Researcher: How does a binder cover exposed hydrophobic side chains while satisfying the charges beside them? That is the problem at this site on the anti-sigma factor antagonist from a Solirubrobacterales bacterium.

The target is: MKATFACTHFAVRVSGGSDAMIEVSGELDIASVPAFEAAVRRLDLPRRRSAVLDLGRLVFIDATGLHALLDLQAECLDASIALTITPAPRNVQRVFELSGVDRLLDTSAPRRGNTP

The starting 85-residue minibinder is: SERDEIVLELADEVEEVVEDLERAREIVERMARRVRSPELRRSLEFIAEFIEEALRSGDETPEVREVAAQQVRRAARYIREALQQ

Modelled complex:
Amino acid sequence: MKATFACTHFAVRVSGGSDAMIEVSGELDIASVPAFEAAVRRLDLPRRRSAVLDLGRLVFIDATGLHALLDLQAECLDASIALTITPAPRNVQRVFELSGVDRLLDTSAPRRGNTP
Amino acid sequence: SERDEIVLELADEVEEVVEDLERAREIVERMARRVRSPELRRSLEFIAEFIEEALRSGDETPEVREVAAQQVRRAARYIREALQQ
């Protein structure tokens, strides 16, 4: 499957089958999080085995955007989906570091299935 | 409204002093107390906390200053877009 969601200064593409890809570009913030959330709903994560969140083209993030990424990670954990998050560009990575979110997002993927 | 005009004036002021992190933090906190949108307030509080941590730790490298400036400029843009509708 493949879909694109966009608004001013933001786009997200979702694709793949059992192994999903979420590619974000531009600014993930108060104005664009609804488009990001719509894309995540379109994926129907419980039907997936794994997901890659590609942050390579992300140029800006605010607190609303950070919460959206943490919500995605929590959803993947709840569904036992292996989530891999690619490195963000340096300025975005610095926001993660100074907010303390980098430790949560350095976890490349939760283990798939079979947790006690 | 008078509240909206104050916030818009603070947005202009903070962009003029974005290189002075202590002043920028103070102005961002004043904006956060006055905006009605919970989402804007959360974004502004995040920026203030980010700057405060940089100041407290002494980590005021050019990289940190540029990240803070980017956050402040974008918040000011959002405020203008939200309040000038």
């Amino acid at each position: 499957m493949k879909a694109t969601f966009a608004c001013t200064h933001f786009a997200v593409r979702v694709s793949g089958g059992s192994d999903a890809m979420i590619e974000v570009s531009g600014e993930l913030d108060i104005a664009s999080v609804p488009a990001f959330e719509a894309a995540v709903r379109r994926l129907d994560l419980p039907r997936r085995r794994s997901a890659v969140l590609d942050l390579g083209r992300l140029v800006f993030i605010d607190a609303t955007g950070l919460h959206a990424l943490l919500d995605l990670q929590a959803e993947c954990l709840d569904a036992s989906i292996a989530l891999t998050i690619t490195p963000a560009p340096r300025n975005v990575q610095r926001v993660f570091e100074l907010s303390g979110v980098d430790r949560l997002l350095d976890t490349s993927a939760p283990r798939r299935g079979n947790t006690p | 409204s008078e509240r909206d005009e104050i916030v818009l004036e603070l947005a202009d002021e903070v962009e003029e002093v974005v290189e002075d992190l202590e002043r920028a933090r103070e102005i961002v906190e004043r904006m956060a107390r006055r905006v009605r949108s919970p989402e804007l307030r959360r974004s502004l509080e995040f920026i203030a906390e980010f700057i405060e941590e940089a100041l407290r730790s002494g980590d005021e490298t050019p990289e940190v200053r540029e990240v803070a400036a980017q956050q402040v400029r974008r918040a000011a843009r959002y405020i203008r877009e939200a309040l000038q509708q």

Modeller: Every structure and binding verdict here is computed, not measured. On binder helix 3, F46 lies against the target's A63, L66, V95 and S99. On helix 4, Q71 hydrogen-bonds to the backbone of target I61, while E63 and R74 pair with target R90 and E27 respectively.

Researcher: Does editing the binder with F50L+E53Q compromise recognition of the target?

Modeller: No, predicted recognition improves greatly, and this mutant becomes the baseline. L50 keeps the phenylalanine's contact with target L98, and Q53 adds another. A smaller hydrophobe and an uncharged neighbour may suit that leucine, though their contributions cannot be separated.

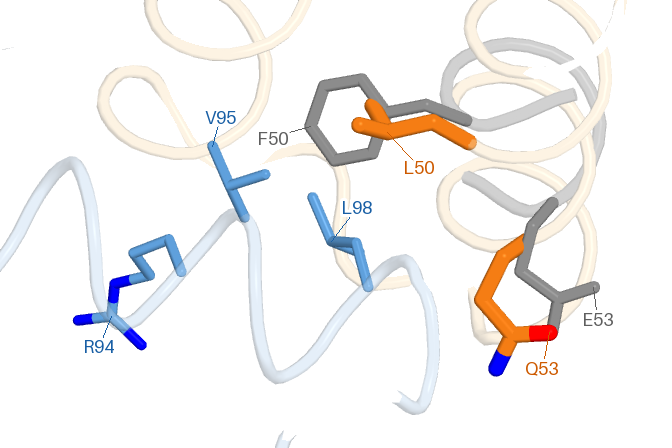
F50L+E53Q beside target R94, V95 and L98, with old side chains gray, new ones orange and target residues blue. Dashes in these pictures mark polar contacts in a single prediction; the discussion ignores those that don't recur across predictions.

Researcher: Does F46Y+Y78F weaken binding?

Modeller: Yes, sharply, in the prediction. Y46 leaves target L66 and S99 for T64 and H67, perhaps because its hydroxyl is awkward to bury. F78 also loses the hydrogen bond to target D29.

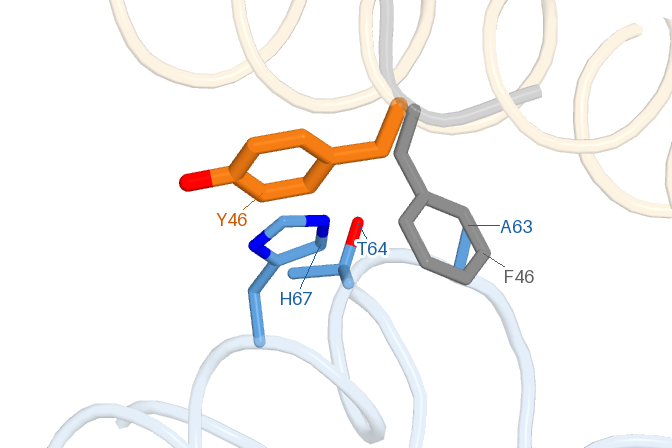
F46Y near target A63, T64 and H67, with the old binder overlaid on the new pose.

Researcher: Is F46A+E63D+R77Q favourable or unfavourable for binding?

Modeller: Strongly unfavourable, as modelled. A46 reaches only target A63, probably leaving a hollow by L66 and S99. The shorter D63 keeps its salt bridge to target R94 but loses R90, and Q77 gives up a marginal contact with E27.

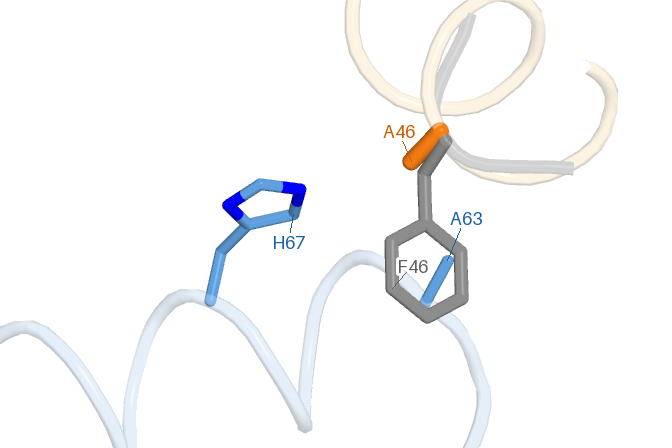
F46A near target A63 and H67, with the old binder overlaid on the new pose.

Researcher: Does E39V+S43N+E52R+S57E compromise recognition?

Modeller: No, computed recognition improves, and all four edits enter the baseline. V39 rests on target I30, which glutamate only grazes, and N43 hydrogen-bonds to target D62. These closer matches plausibly explain the gain, since R52 and E57 make no lasting target contact.

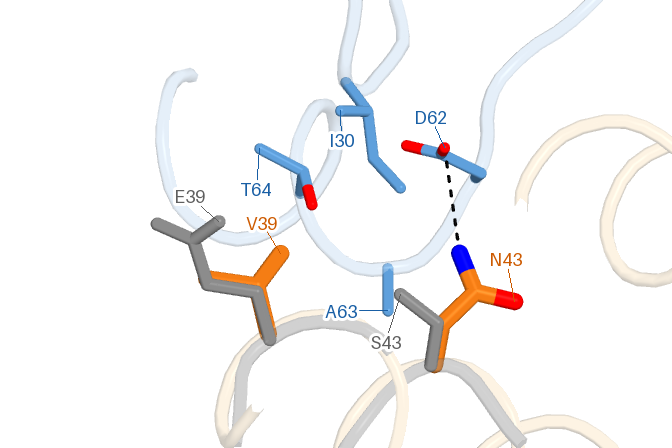
S43N+E39V beside target I30, D62, A63 and T64.

Researcher: Does R3P+V14A+L50I+Y78F weaken binding?

Modeller: No, predicted binding looks unaffected, and the baseline stays. P3 and A14 lie off the interface, and I50 still meets target L98. F78 trades hydrogen bonds to target D29 and D62 for contact with A31. That tolerance points to F46Y as the earlier liability.

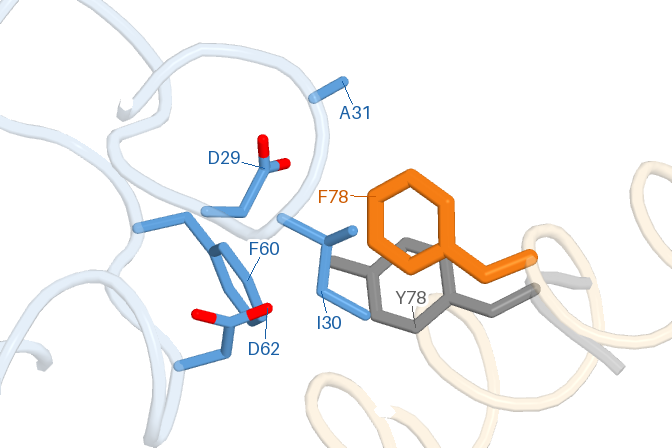
Y78F among target D29, I30, A31, F60 and D62.

Researcher: Is S37D+V39W+V67N favourable or unfavourable?

Modeller: Very unfavourable, by prediction. W39 spreads from target I30 onto T64, while binder F46 loses target V95. N67 puts a polar amide near that same valine, and D37 stays out of contact. Excess bulk or misplaced polarity could be responsible.

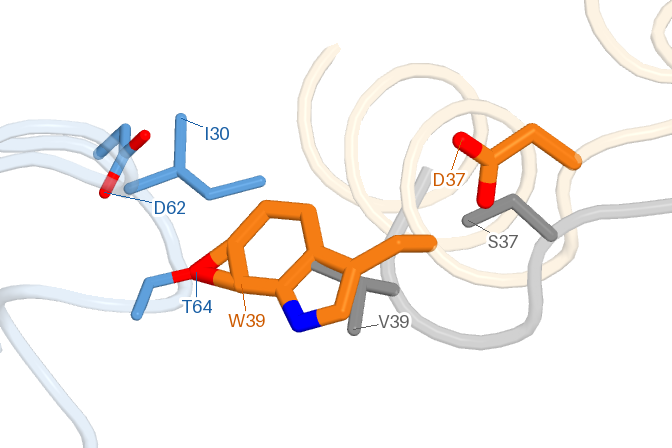
V39W+S37D, with target I30, D62 and T64.

Researcher: Does Q53I+Y78F compromise recognition?

Modeller: No, modelled recognition is unaffected, so neither edit is kept. Like glutamine, I53 only brushes target L98, and F78 again exchanges hydrogen bonds for packing.

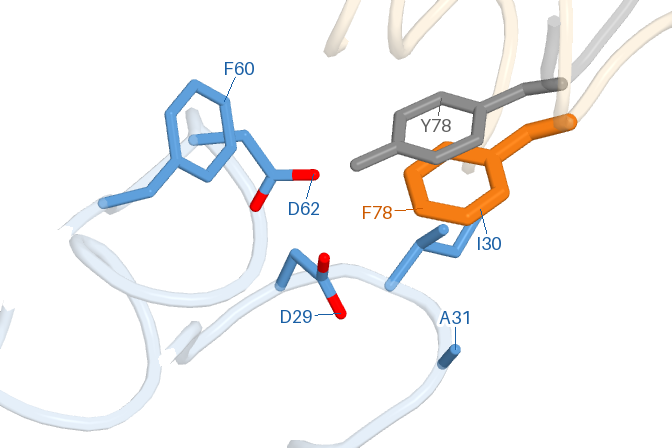
Y78F beside target D29, I30, A31, F60 and D62.

Researcher: Does R42D+Q70R+Y78F weaken binding?

Modeller: No, it is predicted to strengthen it, making this mutant the baseline. D42 hydrogen-bonds to target H67, which arginine scarcely meets. R70 keeps target F60 and adds a hydrogen bond to the V59 backbone. F78 repeats the exchange seen in neutral mutants, so the gain probably comes from D42, R70 or both.

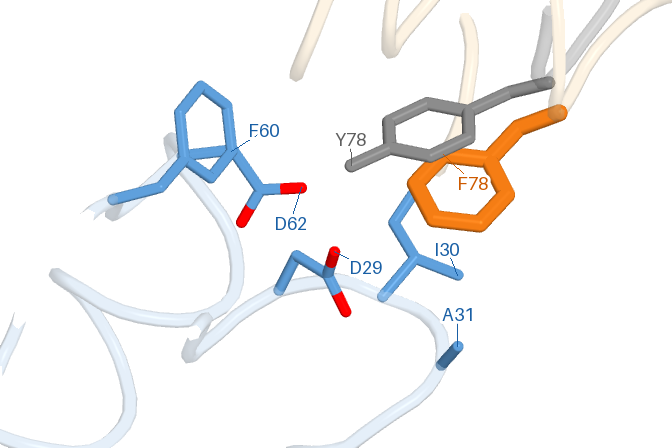
Y78F with target D29, I30, A31, F60 and D62.

Researcher: Is V18A+R25L favourable or unfavourable?

Modeller: Neither; it looks neutral in the model and is not kept. These positions, in a loop and helix 2, have no steady hold on the target before or after.

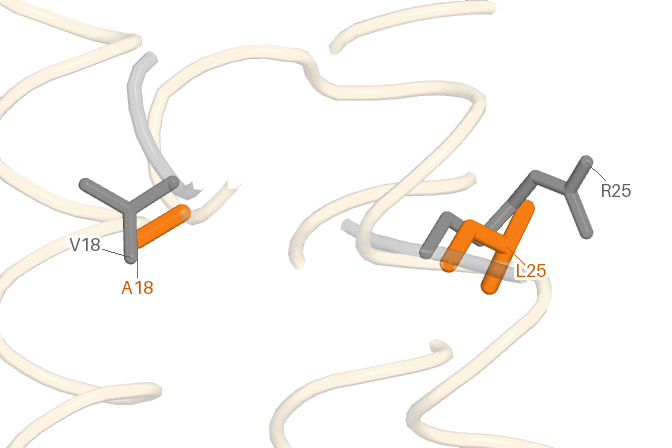
V18A+R25L, with no target residue near enough to draw.

Researcher: Does N43Y+Q53E+F78R compromise recognition?

Modeller: Yes, predicted recognition suffers badly. In the baseline, N43 hydrogen-bonds to target T64 and the A63 backbone; Y43 bonds to D62 instead. R78 pairs with target D29 and E53 meets L98, but binder V39, D42 and F46 lose target I30, H67 and V95 respectively. The larger tyrosine may be displacing helix 3.

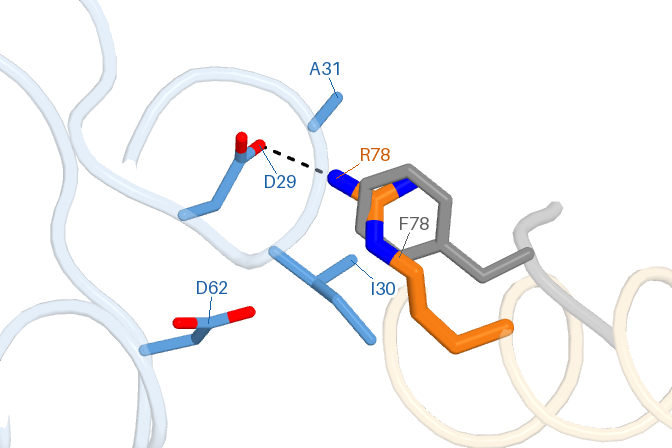
F78R near target D29, I30, A31 and D62.

Researcher: Does D42E+A54L+R70S+Q71D weaken binding?

Modeller: Yes, a large loss is expected. No reliable bound arrangement emerges, so the new contacts are unknown. The edits replace the partners of target H67, V59 and I61, and D71 might be repelled by target E27 and D62.

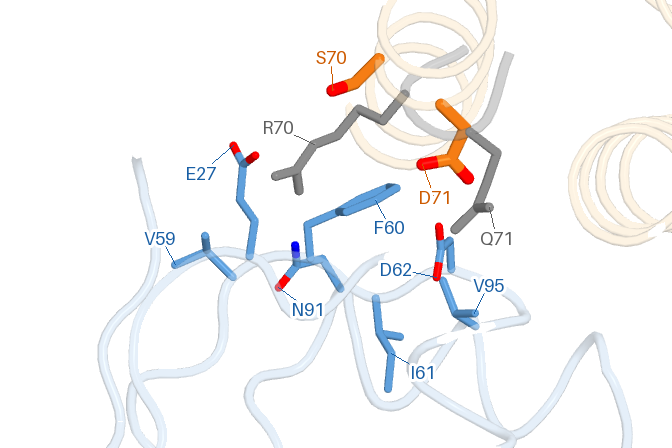
Q71D+R70S with target E27, V59, F60, I61 and D62.

Researcher: Is R25L+V67L favourable or unfavourable?

Modeller: Neither; the prediction is neutral, leaving the baseline unchanged. L25 remains off the interface. L67 turns glancing contacts with target R94, V95 and L98 into packing, but binder E63 loses its salt bridge to R94, possibly cancelling the benefit.

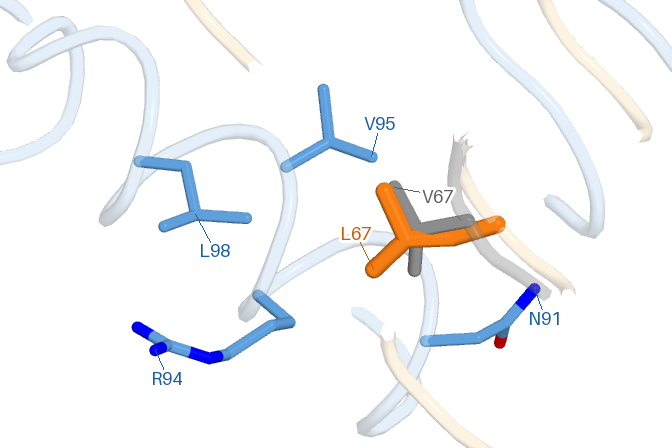
V67L beside target N91, R94, V95 and L98.

Researcher: Does N43Q+D59Q+R70K+Q71D compromise recognition?

Modeller: Yes, severely, as computed, and the mutant's placement is too uncertain to assign contacts. Q59 removes a charge that pairs with target R94, and the other edits alter hydrogen-bond partners of the target backbone. Q71D is again suspect, but is not isolated.

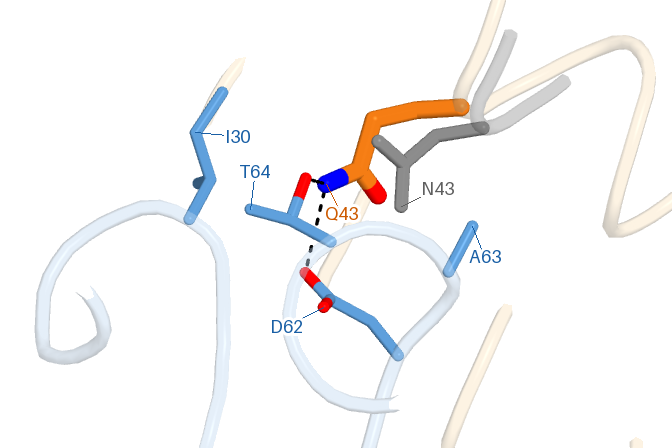
N43Q with target I30, D62, A63 and T64.

Researcher: Does L50Y+E63K+R70I+Q71Y weaken binding?

Modeller: Yes, modelled binding falls steeply, with no trustworthy pose. K63 may repel target R90 and R94, I70 lacks a side-chain donor for V59, and the tyrosines could crowd L98 and F60.

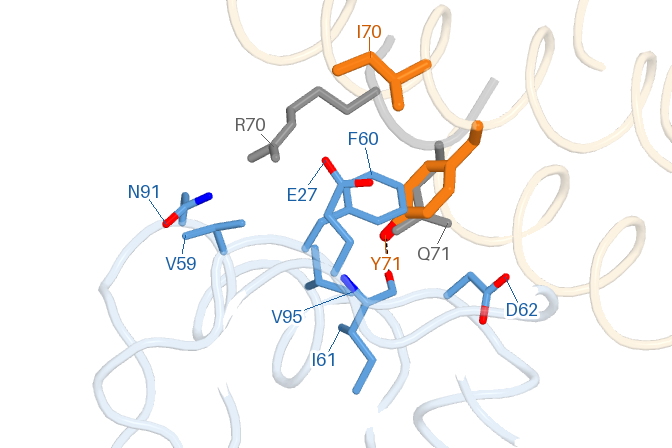
Q71Y+R70I with target E27, V59, F60, I61 and D62.

Researcher: Is R70A+Q84G favourable or unfavourable?

Modeller: Neither; predicted binding holds level, and the baseline stands. Position 84 stays clear of the target. A70 still touches target F60 but loses the V59 hydrogen bond, which suggests that bond is dispensable and D42 is the likelier source of the earlier gain.

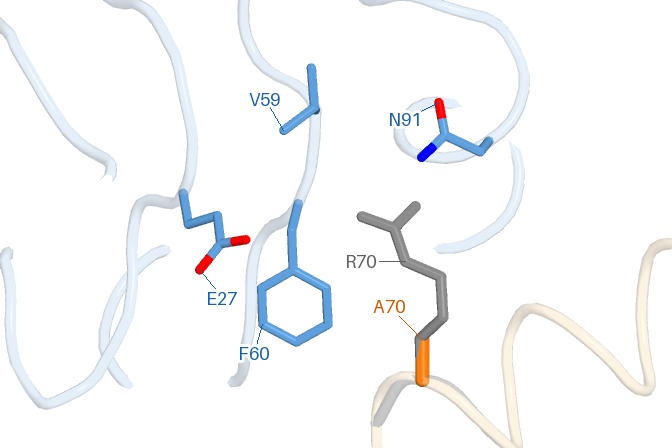
R70A near target E27, V59, F60 and N91.

Researcher: Does V39F+E63D compromise recognition?

Modeller: Yes, computed recognition is heavily compromised. F39 still meets target I30, and D63 keeps the salt bridges to R90 and R94, though it no longer packs against them. Added bulk or shorter reach may matter, but the contacts hardly explain so large a loss.

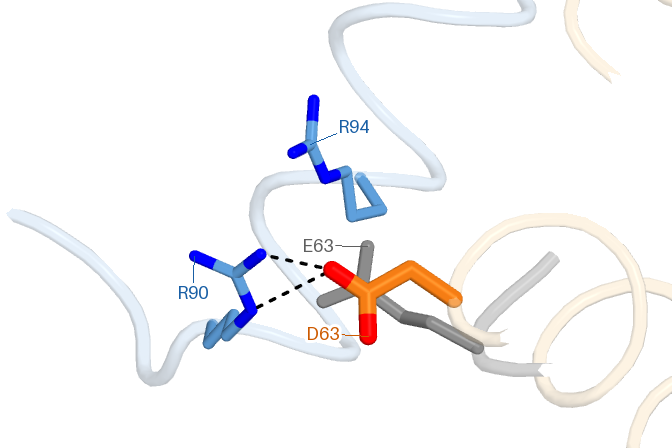
E63D beside target R90 and R94.

Researcher: Which design comes out best overall?

Modeller: The one carrying E39V+R42D+S43N+F50L+E52R+E53Q+S57E+Q70R+Y78F. Its interface is modelled confidently, and its predicted binding is far better than the start's.

Its sequence is: SERDEIVLELADEVEEVVEDLERAREIVERMARRVRSPVLRDNLEFIAELIRQALREGDETPEVREVAARQVRRAARFIREALQQ

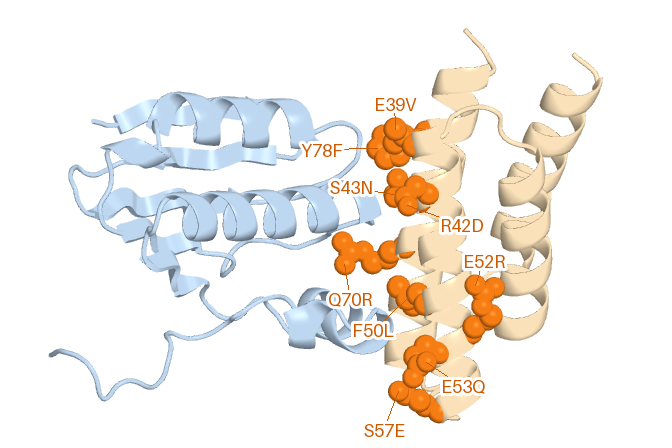
The final complex, with the target pale blue, the binder pale orange and side chains differing from the start as orange spheres.

Researcher: What does this target want from a binder?

Modeller: The predictions favour a hydrophobic centre of well-sized side chains, although grouped edits make each assignment an inference. F46 lies against target A63, L66, V95 and S99, leucine or isoleucine at 50 joins V64 on target L98, and a compact V39 covers target I30 alongside phenylalanine or tyrosine at 78.

Around that centre, they favour matched polar partners: D42 for target H67, N43 for T64 and the A63 backbone, Q71 for the I61 backbone, E63 for R90 and R94, and R74 for E27 and D29. Binder position 70 is more forgiving.

They argue against alanine or tyrosine at 46, aromatics at 39, larger residues at 43, shortening or reversing the charge of E63, and aspartate or tyrosine at 71.